# Fitting a nanobody to a Flavobacterium N-acetyltransferase

A protein surface that mixes greasy patches with charged side chains sets a binder two competing tasks: cover the hydrocarbon, yet leave no polar group stranded without water or a partner. That was the problem at this site on an N-acetyltransferase from Flavobacterium, where lysines and acidic residues lay among alanines, tyrosines and leucine. Every structure and binding effect below came from computed models of the interface, and none was measured.

The target, possibly one domain of the enzyme: MSTAKDTTFNVNEQQSRYELHVGEHTAIIDYIKKDDVLFMNHTEAPQALRGTGAAKKLVENALQHAANRGYKVVPNCSYVAKYITEHPEWQAVLADKTAM

The starting nanobody: QVQLVESGGGSAQPGGSLRLSCAVSGSTSSIIFVGWFRQAPGKQRELVARIFAAGGFPNYADSVKGRFTISRDNGWNTVYLQSNSLKPEDSAVYYCNVVLDSGDEMDVDNYWGQGTQVTVSS

This is the structural model for those sequences.
Amino acid sequence: MSTAKDTTFNVNEQQSRYELHVGEHTAIIDYIKKDDVLFMNHTEAPQALRGTGAAKKLVENALQHAANRGYKVVPNCSYVAKYITEHPEWQAVLADKTAM
Amino acid sequence: QVQLVESGGGSAQPGGSLRLSCAVSGSTSSIIFVGWFRQAPGKQRELVARIFAAGGFPNYADSVKGRFTISRDNGWNTVYLQSNSLKPEDSAVYYCNVVLDSGDEMDVDNYWGQGTQVTVSS
């Protein structure tokens, strides 16, 4: 089931977070950027977006953006880590041990 | 259901070492993280070290980098924490933690052991 509302993915560099806007609701991934490594430390979604696929879409877009920019990711939040566990094709985006 | 049993705690002198072990049993398909947390009296439980299973990369708290090493066996049946160059501020109850994929979009299942005490002389 998908939402019937407008969905907009935004890269908020000023606040160091990825945002997915779905109608009036916003899901986010907060990160800290050190060089070319994004430490994805917190994922948050309003309860209204649970079960809609919004969090999956947010993570997919965030990982695609990181890959397109040549960034590497450290998935410190459980949801991004869970997503990569479920989708091993994204392992190439992970930072190596020296960046951690 | 997962069961976690820690061992290897005890007393140490400053500069000493202890090796903590965590035996993991039960249904462990879809592991996301295995790791160690600690809690000193009057403080919140804090991450010490953990392994992201899909990436295999350990992550360490800044306070233990270079001194502690997390590892595991090939089957994820045992998780280890080699704790070197121990300091009095490392004194705490150490808890093994396993995080499993719950199947829900936003949720994971956290499992905790009973804890093992580490005491470093002041």
């Amino acid at each position: 089931m998908s939402t019937a509302k407008d969905t907009t993915f935004n890269v908020n560099e000023q606040q160091s977070r990825y945002e997915l806007h779905v109608g009036e609701h916003t899901a986010i991934i907060d990160y800290i950027k050190k060089d070319d490594v994004l430490f994805m430390n917190h994922t948050e979604a309003p309860q209204a977006l649970r079960g809609t696929g919004a969090a999956k879409k947010l993570v997919e877009n965030a990982l695609q953006h990181a890959a397109n920019r040549g960034y590497k990711v450290v998935p410190n939040c459980s949801y991004v880590a869970k997503y990569i566990t479920e989708h091993p094709e994204w392992q190439a985006v992970l930072a190596d041990k020296t960046a951690m | 259901q997962v069961q976690l049993v820690e061992s290897g705690g005890g007393s140490a002198q400053p500069g000493g070492s202890l090796r903590l072990s965590c035996a993991v049993s039960g249904s462990t398909s879809s592991i996301i993280f295995v790791g160690w947390f600690r809690q000193a009296p009057g403080k919140q439980r804090e991450l010490v070290a953990r392994i992201f299973a899909a990436g295999g990369f350990p992550n360490y708290a800044d306070s233990v980098k270079g001194r502690f090493t997390i590892s595991r066996d090939n089957g994820w049946n045992t998780v280890y924490l080699q704790s070197n160059s121990l300091k009095p501020e490392d004194s705490a109850v150490y808890y093994c933690n396993v995080v499993l994929d719950s199947g829900d979009e936003m949720d994971v299942d956290n499992y905790w052991g009973q804890g093992t005490q580490v005491t470093v002389s002041s």

Residues are numbered sequentially along each chain, without an antibody numbering scheme. Swaps were always in the binder, and each mutant was built on and compared with the best design so far, the parent.

Mutant 1. Ala54→Val and Gly55→Asn altered CDR2, where the alanine grazed the target's Thr85 and Gln91 and the glycine grazed its Leu94. The modelled interface deteriorated sharply, and the parent was kept. No reliable binding arrangement emerged, so there were no contacts to explain the result.

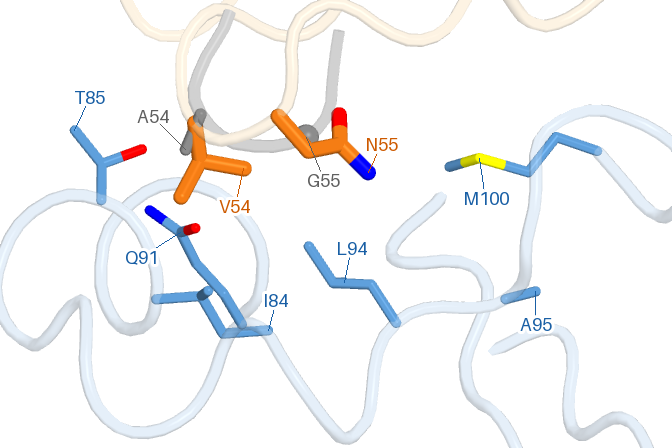
Ala54→Val and Gly55→Asn near target Thr85, Gln91 and Leu94, with old side chains in gray, new ones in orange and target residues in blue. The close-ups each come from a single predicted structure, whose polar contacts are dashed; the text follows the consensus of the predictions, so the two can differ.

Mutant 2. Phe57→Arg replaced a CDR2 ring resting on the target's Leu94, Lys97 and Met100, while Val108→Thr changed a CDR3 contact with its Ser78 and Lys82. The mutant came out behind in the prediction. Arginine lay against target Ala95 and Asp96, with a backbone hydrogen bond to Ala95, and threonine kept only Lys82. That bond may not have repaid the lost hydrophobic packing.

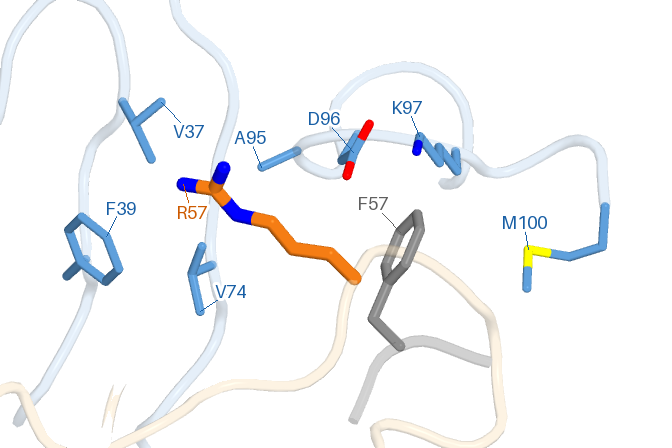
Phe57→Arg beside target Ala95, Asp96, Lys97 and Met100.

Mutant 3. Glu105→Tyr and Met106→Pro sat together in CDR3. The glutamate had hydrogen-bonded to the backbone of target Gly51, and the methionine had leaned on target Ala55 and Tyr79. Predicted binding was greatly improved, making this the new parent. Tyr105 nestled among the target's Ala55, Lys56, Tyr79, Lys82 and Tyr83 and hydrogen-bonded to the Tyr79 backbone. Pro106 kept the Tyr79 contact, although the binder's Val108 lost its packing. Tyrosine plausibly suited a pocket of rings and lysine stems, and proline may have steadied the loop, but their shares could not be separated.

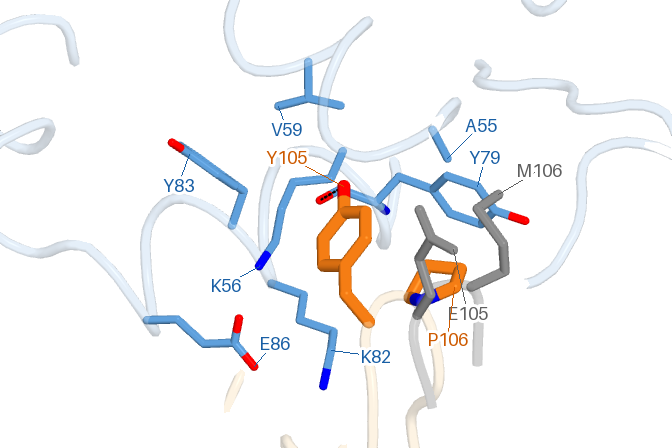
Glu105→Tyr and Met106→Pro among target Ala55, Lys56, Tyr79, Lys82 and Tyr83.

Mutant 4. Val34→Leu changed a CDR1 residue with no lasting target contact. With it came Gly56→Asp in CDR2 and Gly103→Lys in CDR3, at glycines that brushed target Lys97 and Lys82, respectively. The modelled interaction got stronger, and all three swaps passed into the parent. Asp56 formed a salt bridge and a backbone hydrogen bond with Lys97, Lys103 bonded to Lys82 through its backbone, and Leu34 stayed out of contact. The polar links may have helped, as may the reduced flexibility that comes with replacing glycine.

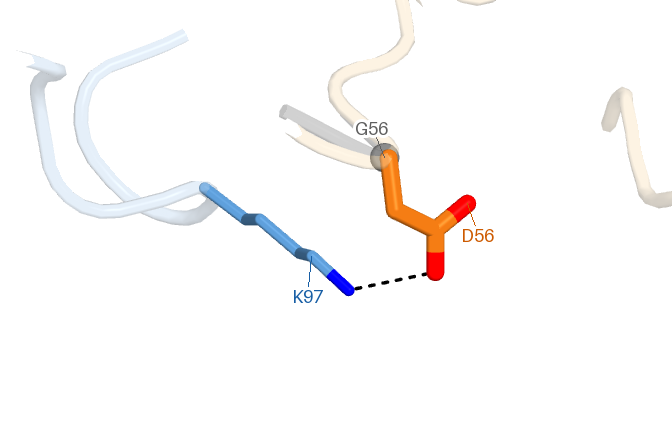
Gly56→Asp next to target Lys97.

Mutant 5. Phe33→Trp enlarged a CDR1 ring lying on target Ala81, and Phe52→Glu replaced a CDR2 ring set against target Pro75, Ala81, Ile84 and Leu94. The pair was predicted to impair binding severely. The model found no dependable placement. Burying a carboxylate in so greasy a patch would be costly, and tryptophan may have been too bulky.

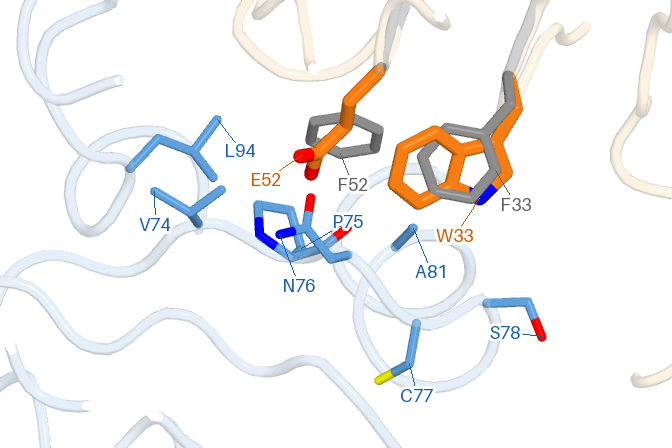
Phe52→Glu and Phe33→Trp, laid onto the parent's pose, near target Pro75, Ala81 and Leu94.

Mutant 6. Arg50→Gly removed a CDR2 side chain that hydrogen-bonded to the backbone of target Asn76. In CDR3, Ser102→Asp changed a marginal contact with target Lys82, and Tyr105→Pro replaced the ring in the Tyr79 pocket. This mutant fell far behind in the prediction, with no trustworthy pose. Giving up both the arginine's bond and the tyrosine's packing was a likely cause.

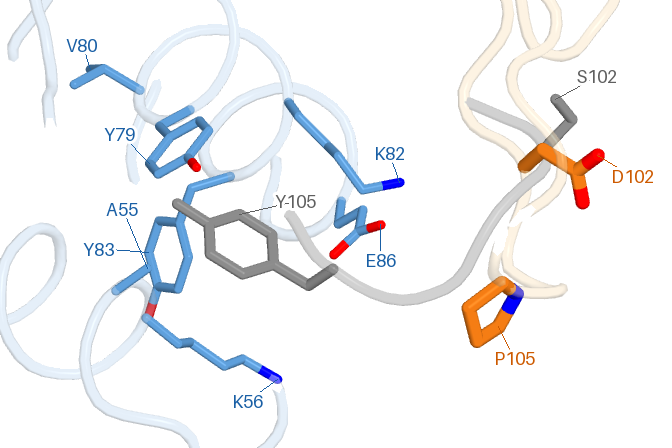
Tyr105→Pro and Ser102→Asp, laid onto the parent's pose, near target Tyr79, Lys82 and Tyr83.

Mutant 7. Ile32→Ser shortened a CDR1 side chain lying across the target's Ala81, Lys82 and Thr85. Asp107→Asn neutralized a CDR3 residue that formed a salt bridge with the target's Arg50 and a backbone hydrogen bond with its Lys82. Predicted binding was greatly reduced. The nanobody adopted another pose, with Ser32 bonding to target Asn41 and His42 and Asn107 skimming target Ala45 and Gln47. Losing a hydrophobic contact and a charge pair together probably undermined the original placement.

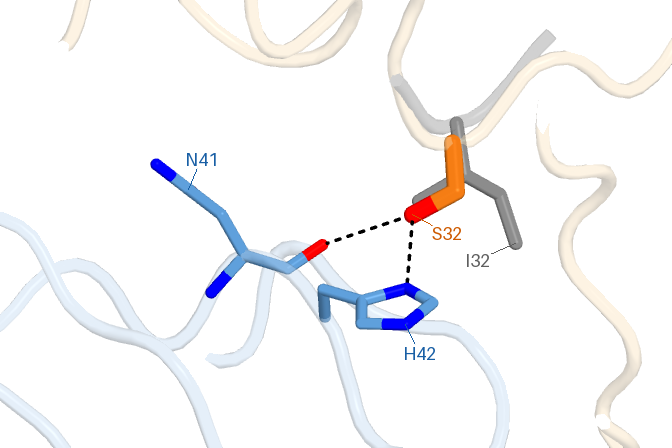
Ile32→Ser near target Asn41 and His42, with the old binder laid onto the new pose.

Mutant 8. Ile32→Leu moved the branch point of the side chain on target Ala81, Lys82 and Thr85, and Asn59→Tyr enlarged a CDR2 residue at the fringe of target Asn76 and Met100. The modelled interaction got weaker. Yet leucine added target Ser78 to its contacts, and tyrosine settled on target Phe39, Val74, Asn76 and Met100. The binder's Asp62 also gained a salt bridge with target Lys34, while its Asp101 came off target Glu86. These contacts did not explain the decline.

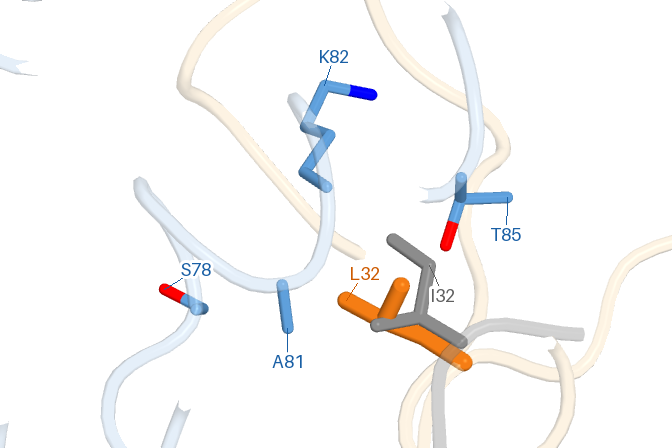
Ile32→Leu against target Ser78, Ala81, Lys82 and Thr85.

Mutant 9. Pro106→Lys and Val108→Leu changed CDR3, where the proline rested on target Ala55 and Tyr79 and the valine only skimmed target Ser78 and Lys82. The modelled interface deteriorated badly. Leu108 reached Ser78, but Lys106 merely brushed the target's Arg50. The binder's unchanged Tyr105 lost its packing on Ala55 and Lys56 and its hydrogen bond to Tyr79, suggesting that proline had helped position its neighbour.

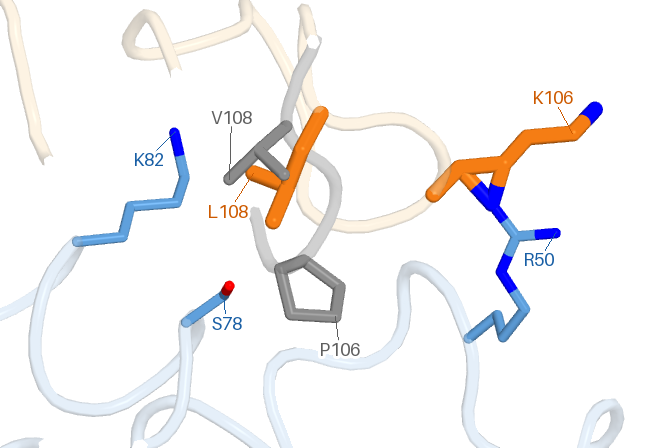
Pro106→Lys and Val108→Leu near target Arg50, Ser78 and Lys82, with the old binder laid onto the new pose.

Mutant 10. Ile32→Leu, at the contact with target Ala81, Lys82 and Thr85, was now paired with Asp101→Leu in CDR3. The aspartate had formed a salt bridge with target Lys82 while lying against the like-charged target Glu86. The prediction put this mutant well behind the parent. Leu32 traded Thr85 for Ser78, and Leu101 simply lay on Lys82. The salt bridge was probably worth more than relief from the nearby acid, though the swap at 32 may also have cost something.

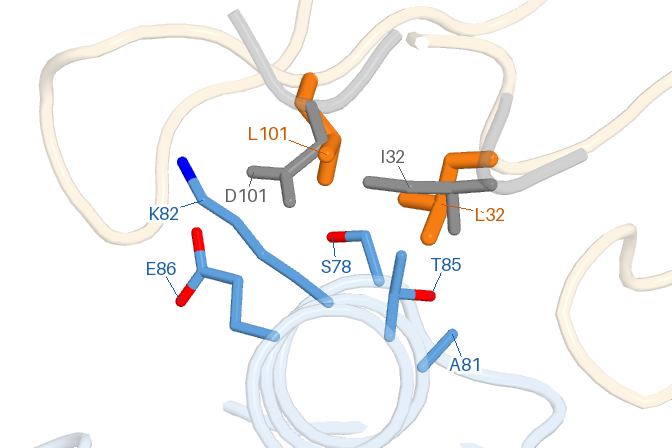
Ile32→Leu and Asp101→Leu near target Ala81, Lys82, Thr85 and Glu86.

Mutant 11. Asp104→Tyr and Asp107→Tyr replaced two CDR3 acids, the first hardly meeting target Lys82, the second paired with target Arg50 and bonded through its backbone to Lys82. Predicted binding was reduced. Tyr104 stayed peripheral, and Tyr107 kept the backbone bond but not the salt bridge. The missing charge pair was the simplest explanation.

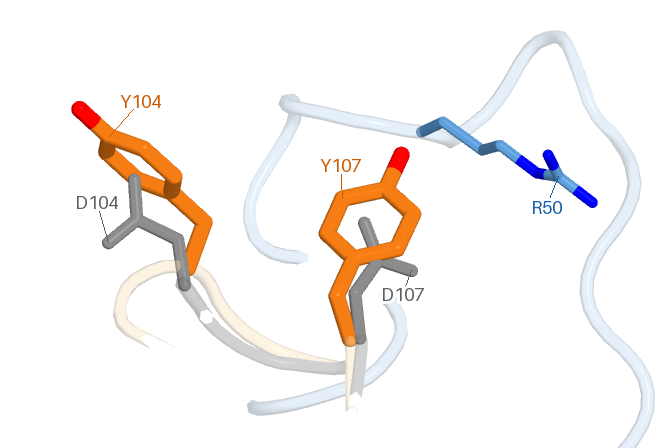
Asp107→Tyr and Asp104→Tyr, with target Arg50.

Mutant 12. Phe33→Leu changed the ring on target Ala81, and Tyr105→His put a smaller, more polar ring in place of the one between target Ala55, Lys56, Tyr79, Lys82 and Tyr83. The modelled interaction got much weaker. Leucine still met Ala81, but histidine only grazed Lys82. The binder's Pro106 left Tyr79, and its Asp56 lost the salt bridge to target Lys97. A few new contacts elsewhere apparently could not make up for the vacated pocket.

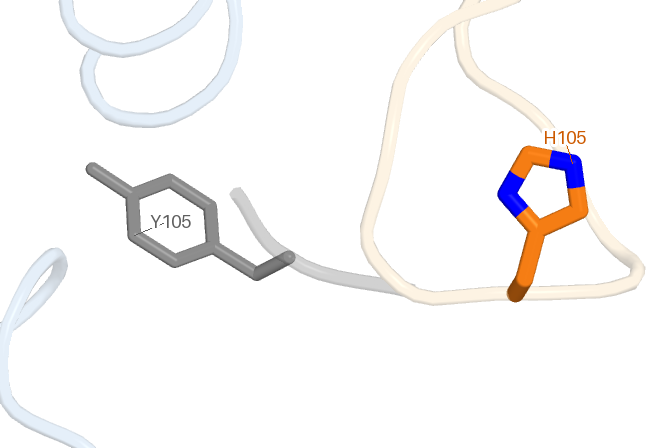
Tyr105→His, with the old binder laid onto the new pose and no target residue close enough to be drawn.

Mutant 13. Ile32→Ser and Phe33→Leu shrank the CDR1 pair that covered target Ala81, with the isoleucine also reaching Lys82 and Thr85. Gly55→Leu added bulk at a glancing contact with target Leu94 and Lys97. Together they were predicted to impair binding heavily. No convincing complex was obtained, perhaps because too much CDR1 packing had gone.

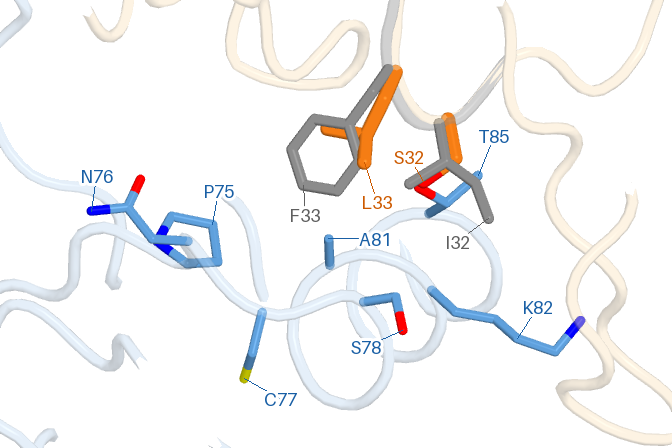
Phe33→Leu and Ile32→Ser, laid onto the parent's pose, near target Ala81, Lys82 and Thr85.

Mutant 14. Ile32→Val trimmed a carbon from the side chain on target Ala81, Lys82 and Thr85, and Val108→Tyr enlarged one that lightly met target Ser78 and Lys82. The result came out far behind in the prediction. Val32 held only Ala81, and Tyr108 rested on Ser78. Valine seemed too short to span the helix face, though the tyrosine could have shared the blame.

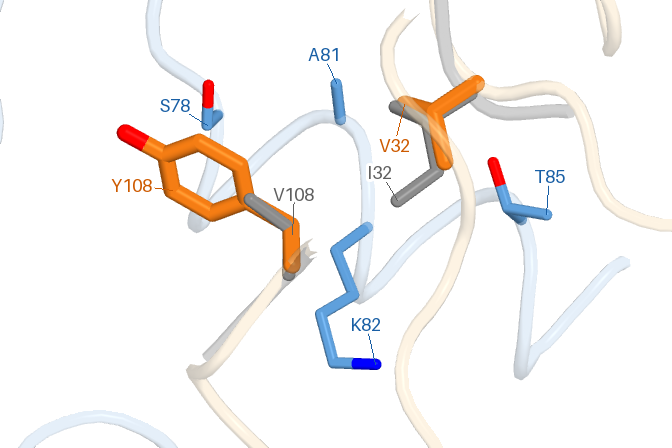
Ile32→Val and Val108→Tyr near target Ser78, Ala81, Lys82 and Thr85.

Mutant 15. Ala54→Val and Gly55→Asn, the swaps of mutant 1, were made on the current parent. The alanine again grazed target Thr85 and Gln91, and the glycine target Leu94 and Lys97. The modelled interface improved, and this became the parent. Val54 packed against Thr85 and Gln91, while Asn55 lay on Leu94 and hydrogen-bonded to the backbone of target Ala95. The binder's Phe33 and Asn59 both settled on target Asn76, although its Asp56 lost the Lys97 salt bridge. The swaps inherited since mutant 1 may have provided a pose in which these larger side chains could fit.

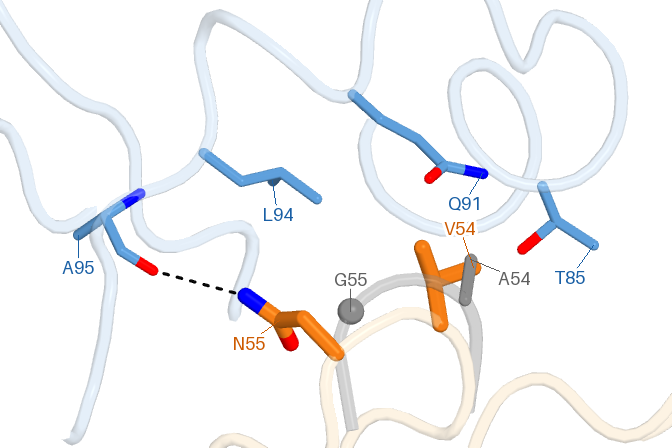
Ala54→Val and Gly55→Asn against target Thr85, Gln91, Leu94 and Ala95.

Mutant 16. Asn55→Gly and Lys103→Gly restored two glycines, at residues engaging target Leu94 and Ala95 and target Lys82, respectively. Tyr105→Asp put an acid in place of the ring in the Tyr79 pocket. Predicted binding dropped steeply. Neither glycine kept a stable contact, and Asp105 touched and hydrogen-bonded to Tyr79 alone. Lost coverage in both loops was the likely reason.

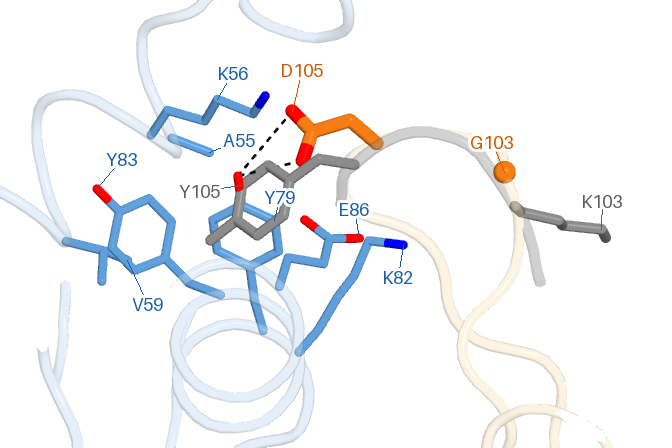
Tyr105→Asp and Lys103→Gly near target Ala55, Lys56, Tyr79, Lys82 and Tyr83.

Mutant 17. Ile32→Asn made the contact with target Ala81, Lys82 and Thr85 polar, and Asn59→Asp added charge to a residue lying on target Asn76. The modelled interaction got far weaker. The pose changed, leaving Asn32 faintly touching target His42 and Cys77, and Asp59 faintly touching the target's own Ile32. As in mutant 7, a polar residue at binder position 32 accompanied a displaced nanobody, hinting that hydrophobic packing there helped fix the pose.

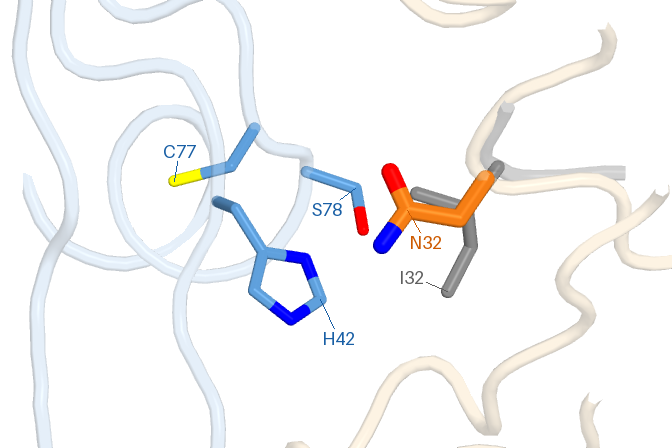
Ile32→Asn near target His42, Cys77 and Ser78, with the old binder laid onto the new pose.

Mutant 18. Ser30→Asn changed a CDR1 residue at the edge of target Thr85, and Ile32→Lys replaced the hydrocarbon on target Ala81, Lys82 and Thr85. The modelled interface deteriorated greatly, and the nanobody could not be placed with confidence. A positive charge beside Lys82 would be expected to fit poorly.

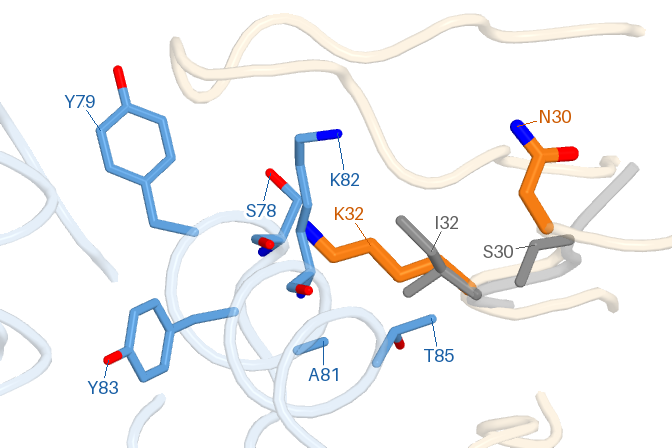
Ile32→Lys and Ser30→Asn, laid onto the parent's pose, near target Ala81, Lys82 and Thr85.

Mutant 19. Phe33→Leu replaced a ring now spanning target Asn76, Cys77, Ser78 and Ala81. Phe52→Tyr added a hydroxyl to the ring on target Pro75, Ala81, Ile84 and Leu94, and Tyr105→Asp changed the occupant of the Tyr79 pocket. The combination was predicted to impair binding strongly. Leu33 kept only Ala81. Tyr52 gained hydrogen bonds to target Ala81 and Thr85 but left Ile84, and Asp105 made just a backbone bond to target Lys82. The new hydrogen bonds apparently did not offset the lost aromatic packing.

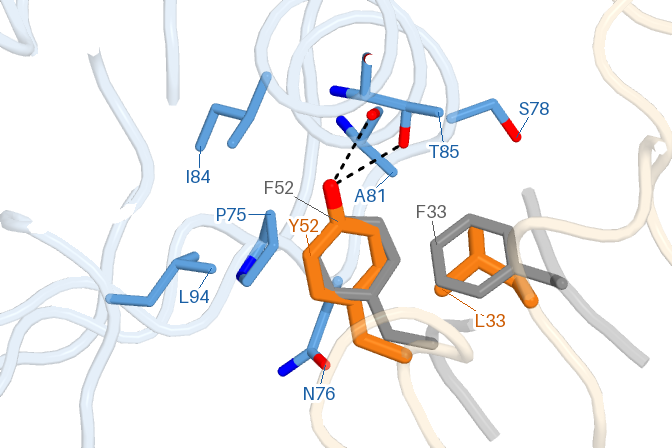
Phe52→Tyr and Phe33→Leu near target Pro75, Asn76, Ala81, Ile84, Thr85 and Leu94.

The best design overall was mutant 15, which carried Val34→Leu, Ala54→Val, Gly55→Asn, Gly56→Asp, Gly103→Lys, Glu105→Tyr and Met106→Pro. Its interface was modelled with confidence, and its predicted binding was far better than the starting nanobody's.

Its sequence: QVQLVESGGGSAQPGGSLRLSCAVSGSTSSIIFLGWFRQAPGKQRELVARIFAVNDFPNYADSVKGRFTISRDNGWNTVYLQSNSLKPEDSAVYYCNVVLDSKDYPDVDNYWGQGTQVTVSS

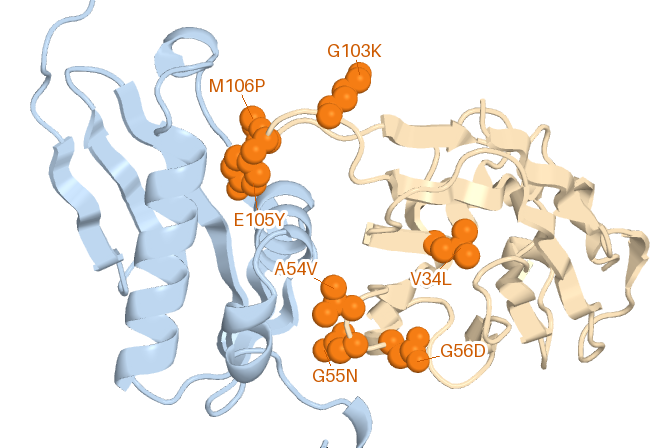
The whole final complex, with the target in pale blue, the binder in pale orange and side chains that differ from the start as orange spheres.

For this target, the predictions favored hydrophobic coverage of the helix running from Ser78 to Glu86 and of its neighbours. On the binder, that meant isoleucine at 32 across target Ala81, Lys82 and Thr85, with phenylalanines at 33 and 52 around Ala81. It also meant tyrosine at 105 in the pocket around target Tyr79, supported by proline at 106. Because swaps always came in groups, these preferences remained inferences.

Around that core, the models favored specific polar partners: binder Asp101 for target Lys82, binder Asp107 for target Arg50, and the binder's own Arg50 for the backbone of target Asn76. In CDR2, they kept Phe57 near target Lys97 and favored Val54 and Asn55 against Thr85, Gln91 and Leu94, though only in the later background.

The predictions argued against shortening the hydrophobic core residues or putting charge in their place, removing the proline beside Tyr105, and exchanging the paired aspartates for bulk. Extra contacts or hydrogen bonds alone did not ensure stronger predicted binding.